The binder covered one face of the β-sheet of the cold shock-like protein CspD, a patch of exposed aromatic side chains bordered by charged residues and loops. It was a 93-residue minibinder that met this surface mainly through its first two helices.

Target sequence: MQIGTVKWFNNAKGYGFILSDECDEELFAHFSAIVMEGYKSLKAGQAVKFEIQQGPKGLHAINIQPTET

Starting design: NNEDVVPGESEAERIMRLRRAAADEAYDLLKALAKEYPGKVSEKMLFDYMTELRRKMKRLERADPEGVTAESLRRIVREVMAEARREVEALAQ

A model of the two together, with the target as the first chain:
């Protein structure tokens, strides 16, 4: 489980990018990978925790959730 | 191009604005590709190609920040989309 910050998120289309604190890398974030009750949305500057998944084109963010429960 | 210039905008702000626009275009194109080939564009593929797009844009930004323009980023979007289409068409065969 990693910690990062939402760089930006397009709530109308349900995608954006997260900056990982550990690797200083921007990771694609999609609403389908967000674990949250109700309407799934994120905003710039929001602290999140997430898992890294290795893909052939690089790292993905999955199980994205706010750092507070 | 005219869309590359905004008065008072820093280089970092310009690059971020242009990268967001390119990401939005690529996302829309990938969603359209998924509609064209139902069941052949997985979430993993979507994640992969958006990740590749970001890496290519960042590589250009690091090598030549002034070369980050709407045109140069659209070229990168076209490269990524051509690659995605080839993979999806191969899966549909």
């Amino acid at each position: 489980m990693q910690i990062g910050t939402v760089k930006w998120f397009n709530n109308a289309k349900g995608y954006g990018f997260i900056l990982s604190d550990e690797c200083d890398e921007e990771l694609f974030a999609h609403f389908s990978a967000i674990v949250m009750e109700g309407y799934k949305s994120l905003k710039a500057g929001q602290a999140v925790k997430f898992e890294i998944q290795q893909g052939p084109k690089g790292l993905h963010a999955i199980n994205i959730q706010p750092t507070e429960t | 191009n005219n869309e590359d210039v905004v008065p008072g905008e820093s280089e970092a702000e310009r690059i971020m604005r242009l990268r967001r626009a390119a990401a939005d275009e690529a996302y829309d194109l990938l969603k359209a590709l998924a509609k064209e080939y139902p069941g052949k564009v997985s979430e993993k593929m979507l994640f992969d190609y958006m990740t590749e797009l970001r890496r290519k844009m960042k590589r250009l930004e690091r090598a030549d920040p002034e070369g980050v323009t709407a045109e140069s980023l659209r070229r990168i979007v076209r490269e990524v989309m051509a690659e995605a289409r080839r993979e999806v068409e191969a899966l549909a065969q």

Nothing was measured: every structure was predicted, and every judgement of binding was inferred from those predictions.

Helix 1 lay over the target's Trp8, Lys13 and Tyr15, while helix 2 crossed its Phe17, Phe28 and His30 to reach the loop carrying Pro56 and Lys57. Each trial mutated the working design, the best obtained so far, and was compared with it.

## Trial 1: D48A

The D48A variant was predicted to bind more strongly than the starting design. In helix 2, Asp48 had rested against the target's Pro56 and Lys57 and hydrogen-bonded to its His60. Alanine kept the packing without the bond, suggesting that the bond had not repaid the cost of partly burying a carboxylate. The binder's Met16 also gained contact with target Trp8. D48A was carried forward.

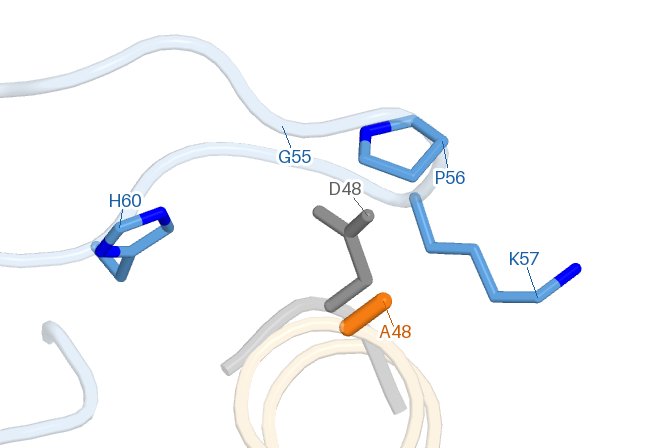
D48A beside target Pro56, Lys57 and His60, with the old side chain gray, the new one orange and target residues blue. In every panel, a dashed line is a polar contact in that particular model; the description keeps to bonds found in a majority of the models.

## Trial 2: A48L

There was reason to expect that A48L made binding much weaker. Alanine had fitted against the target's Pro56 and Lys57, but with leucine the binder could not be placed reliably. This loop probably left little room for a branched side chain, and Ala48 stayed.

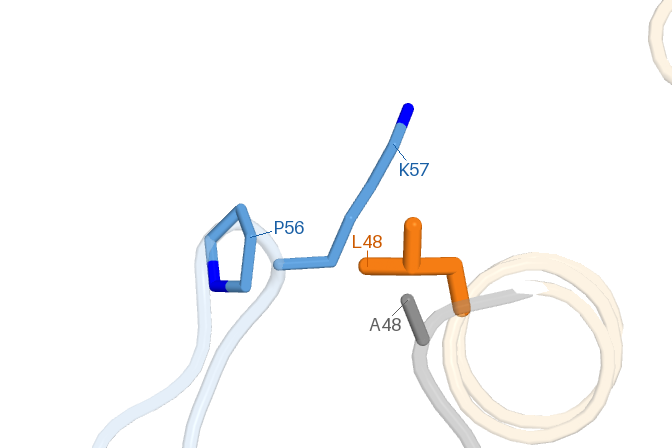
A48L beside target Pro56 and Lys57.

## Trial 3: M16Y, D24V and R55Q

With M16Y, D24V and R55Q, affinity was estimated to be far below that of the working design. Met16 had touched target Lys7 and Trp8, the binder's Asp24 had hydrogen-bonded to target Asn10 and Tyr15, and Arg55 had bonded to the backbone of target Lys57. No dependable complex emerged. Valine's inability to form side-chain hydrogen bonds was one possible cause, although no mutation was isolated.

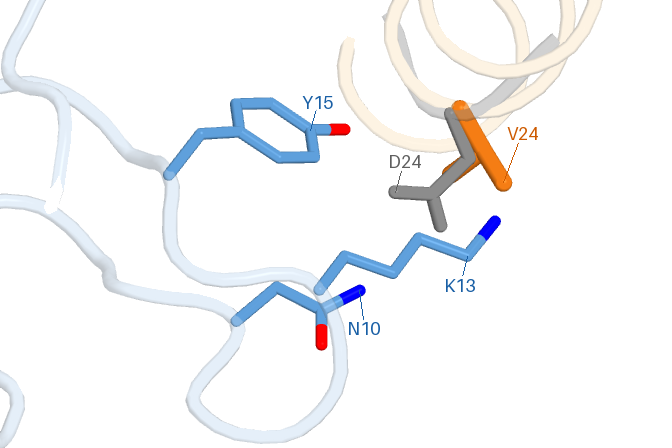
D24V, laid onto the earlier design's pose, near target Asn10, Lys13 and Tyr15.

## Trial 4: M16L and R19T

The computed verdict on M16L with R19T was improved binding. In helix 1, Leu16 only grazed the target's Lys7 and Trp8, where methionine had packed. Thr19 gave up arginine's salt bridge to target Glu26, but also removed a positive charge near target Lys7. The binder's Arg54 shifted its salt bridge from target Glu25 to Glu26, and its Lys58 paired with target Asp24. Better charge matching may have explained the gain, and both mutations were kept.

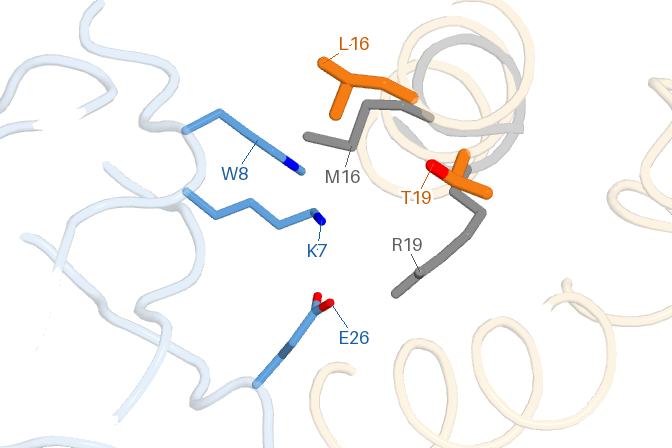
M16L and R19T near target Lys7, Trp8 and Glu26.

## Trial 5: D4N

The D4N variant was predicted to bind about as well as the working design. Neither residue at this loop position made lasting contact with the target, so its charge seemed unimportant. The mutation was not adopted.

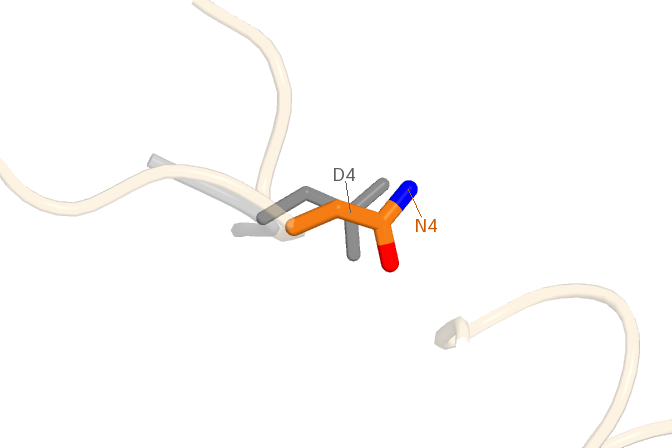
D4N, with no target residue close enough to be drawn.

## Trial 6: L16F, D24L and Y27I

Together, L16F, D24L and Y27I were expected to weaken binding greatly. Leu16 had been marginal, but Tyr27 had packed against target Lys13, Tyr15 and His30, hydrogen-bonding to His30 and the Lys13 backbone. The variant had no convincing bound arrangement, plausibly because aliphatic side chains at binder positions 24 and 27 could not sustain the polar contacts of helix 1.

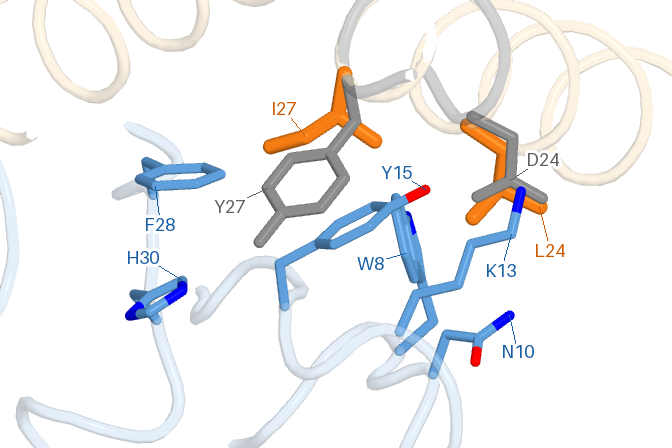
D24L and Y27I near target Asn10, Lys13, Tyr15 and His30.

## Trial 7: E52Y

The E52Y variant's affinity was estimated to be lower than that of the working design. Glu52 in helix 2 had both packed against target Lys57 and formed a salt bridge with it. Tyrosine hardly met the lysine, apparently surrendering the charge pair without supplying packing in return.

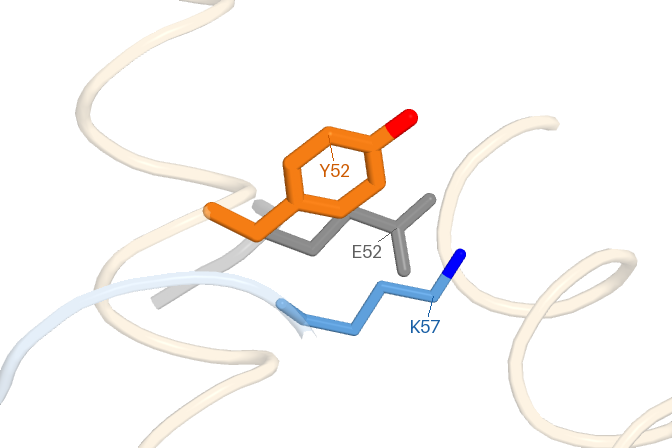
E52Y beside target Lys57.

## Trial 8: V5Y, M45I and E52L

For V5Y, M45I and E52L, the predicted verdict was improved binding. Leu52 lost the salt bridge but, unlike tyrosine, stayed packed against target Lys57, whose long aliphatic stem can suit a hydrophobic neighbour. Binder positions 5, in a loop, and 45, in helix 2, had no persistent target contact before or after, although indirect effects could not be excluded. All three entered the working design.

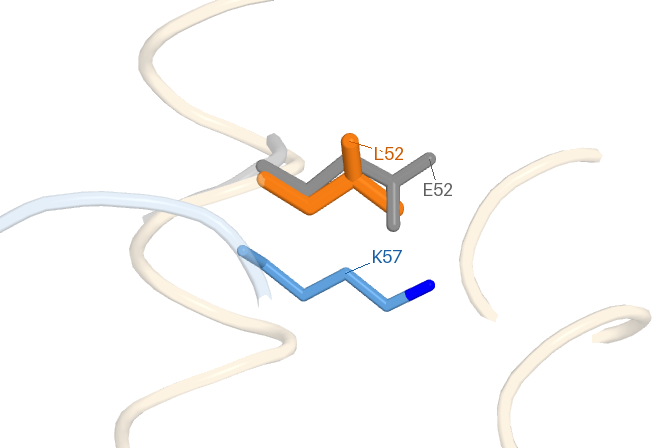
E52L beside target Lys57.

## Trial 9: L52D and E83Y

The variant carrying L52D and E83Y was modelled as a much weaker binder than the working design. Target Lys57 lost both the packing of Leu52 and its salt bridge to Glu83 in helix 3, and neither replacement engaged the target. The binder's Glu87 paired with the lysine instead, but this seemingly fell short, and its Tyr27 and Glu43 each lost a hydrogen bond.

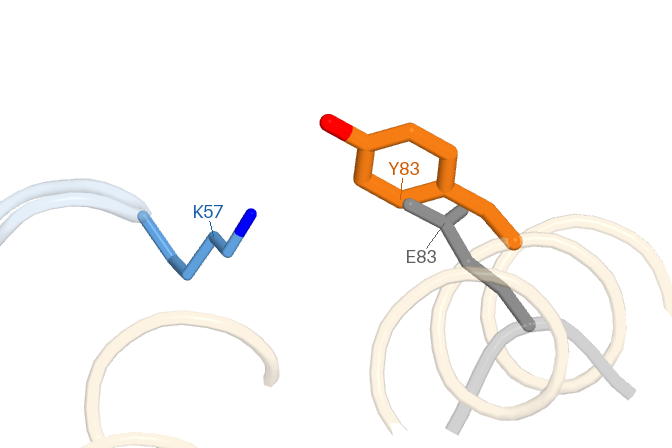
E83Y near target Lys57.

## Trial 10: L16H, E25L and T51A

There was reason to expect weaker binding from L16H, E25L and T51A. His16 packed against target Lys7 and Trp8, binder position 25 remained out of contact, and Ala51 sat on target Gly58 as threonine had. These local contacts did not explain the decline, although elsewhere the binder's Ala23 lost its packing on target Tyr15, and Lys58 its salt bridge to target Asp24.

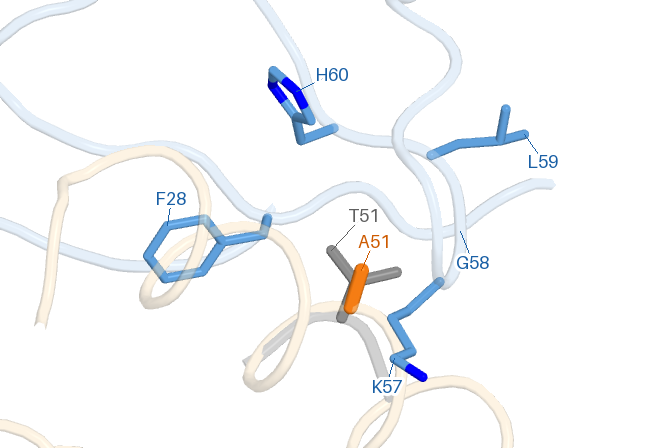
T51A near target Phe28, Lys57, Gly58 and His60.

## Trial 11: L46R, A48S and R54V

With L46R, A48S and R54V, estimated affinity fell below that of the working design. Arg46 lost leucine's light contact with target His30, whereas Ser48 added a hydrogen bond to the backbone of target Lys57. Val54 still lay against target Phe17 and Glu26 but could not form arginine's salt bridge, a loss that may have outweighed the new bond.

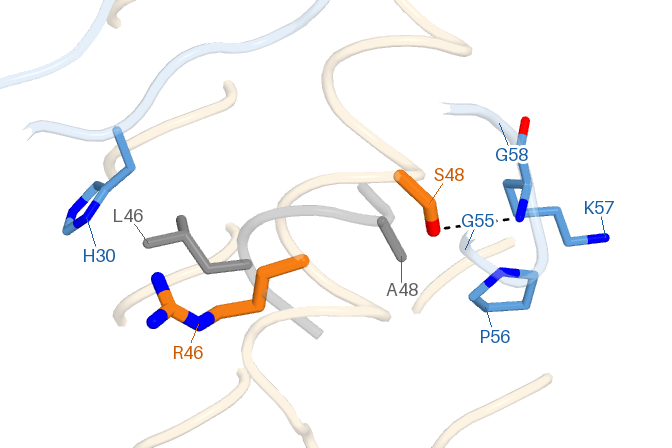
A48S and L46R near target His30, Pro56, Lys57 and Gly58.

## Trial 12: A48K

The computed verdict on A48K was reduced binding. Lysine kept alanine's contacts with target Pro56 and Lys57, but the binder's Lys44 and Tyr49 lost theirs with the same loop. A long cationic side chain probably crowded its neighbours or repelled Lys57.

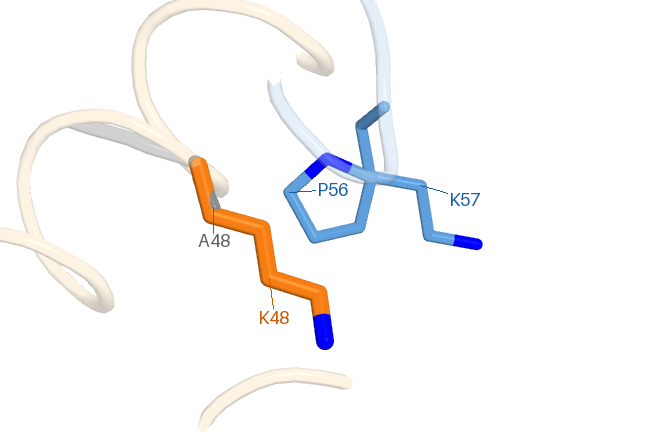
A48K beside target Pro56 and Lys57.

## Trial 13: A23P and Y27L

The variant with A23P and Y27L was predicted to bind far more weakly than the working design. Ala23 had nestled against target Trp8 and Tyr15, with a backbone hydrogen bond to the latter, and the variant found no reliable placement. Proline may have distorted helix 1, while leucine lacked the ring and hydroxyl that Tyr27 had presented to target His30.

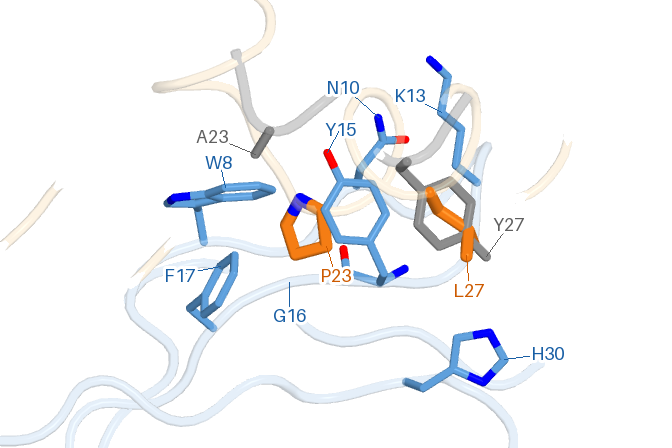
Y27L and A23P, laid onto the earlier design's pose, near target Trp8, Lys13, Tyr15 and His30.

## Trial 14: A23P and F47Y

A23P with F47Y was expected to make binding much weaker. The binder's Phe47 had sat among target Phe28, His30 and His60, where an added hydroxyl might have been hard to accommodate. However, no trustworthy complex was obtained, and the proline shared with the preceding trial could have sufficed.

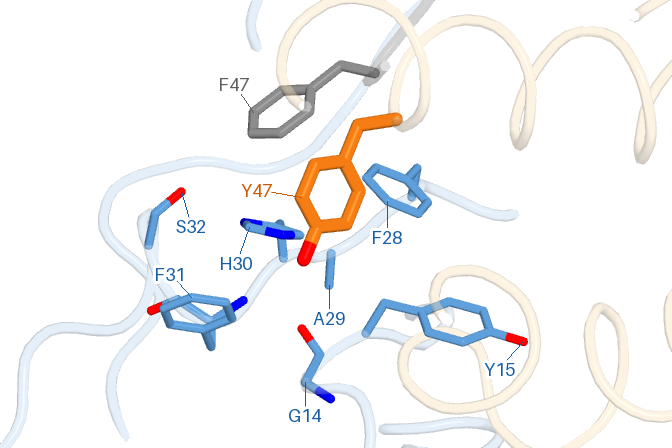
F47Y, laid onto the earlier design's pose, near target Phe28, His30 and Ser32.

## Trial 15: L46V and R54Q

Affinity with L46V and R54Q was estimated to be lower than that of the working design. Val46 no longer brushed target His30. Gln54 preserved the packing on target Phe17 and Glu26 but exchanged the salt bridge for a hydrogen bond. This again suggested a need for positive charge at binder position 54, although position 46 had changed both times.

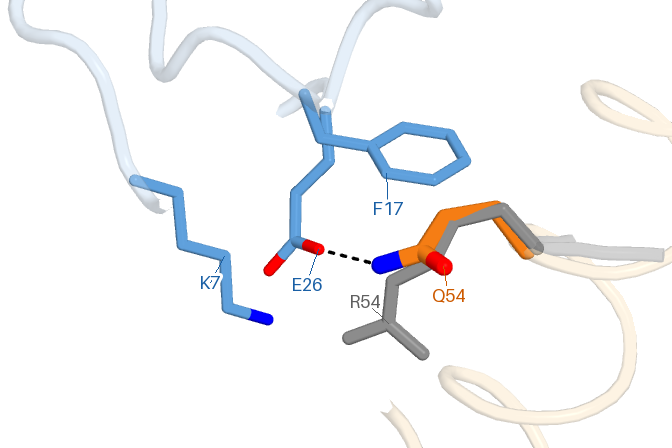
R54Q near target Lys7, Phe17 and Glu26.

## Trial 16: F47M and Y49D

The predicted verdict on F47M with Y49D was sharply reduced binding. Met47 reached target Phe28 and His60 but not His30, which also lost contact with the binder's Tyr27. Asp49 replaced tyrosine's packing on target Lys57 with a salt bridge. The new charge pair apparently could not offset the loss of aromatic packing.

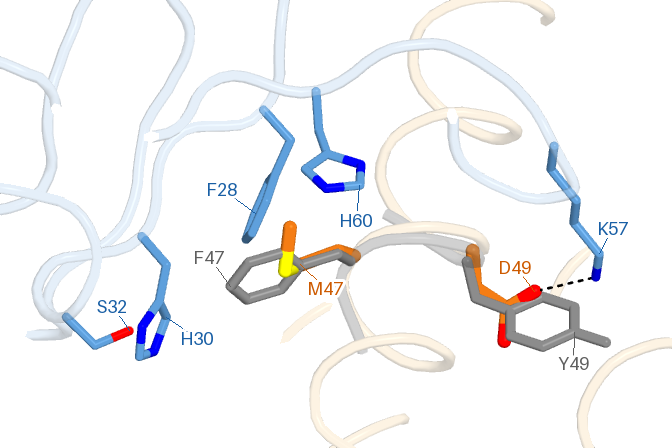
F47M and Y49D near target Phe28, His30, Lys57 and His60.

## The final design and the target's preferences

The best design came from trial 8 and combined V5Y, M16L, R19T, M45I, D48A and E52L. It was predicted to bind far better than the starting design, through a confidently modelled interface.

Final design: NNEDYVPGESEAERILRLTRAAADEAYDLLKALAKEYPGKVSEKILFAYMTLLRRKMKRLERADPEGVTAESLRRIVREVMAEARREVEALAQ

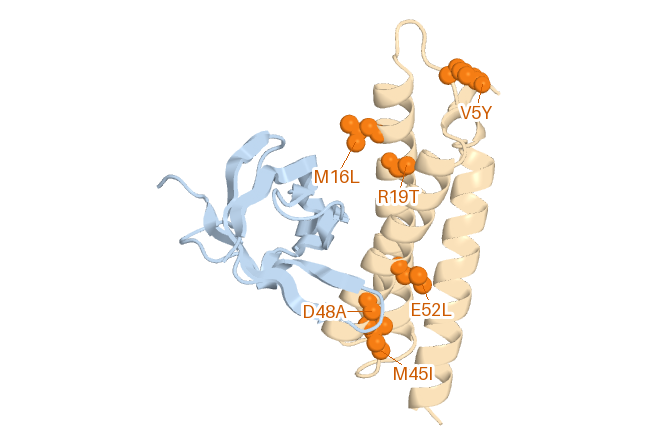
The final complex, with the target pale blue, the binder pale orange and side chains that differ from the start as orange spheres.

The predictions favored a binder that covered the target's aromatic face with a small Ala23, aromatic Tyr27 and Phe47, and hydrophobic Met50, while its Asp24 hydrogen-bonded to target Asn10 and Tyr15. At the rim, they favored cationic Arg54 and Lys58 opposite the target's Glu26 and Asp24. Around target Lys57, they favored alanine at binder position 48, packing from Tyr49 and Leu52, and an acidic Glu83.

They disfavored long side chains at position 48 and tyrosine at 52, each tested alone. On the less direct evidence of combined mutations, they also argued against proline in helix 1, aliphatic replacements at 24 and 27, and removal of the ring at 47 or the charges at 54 and 83.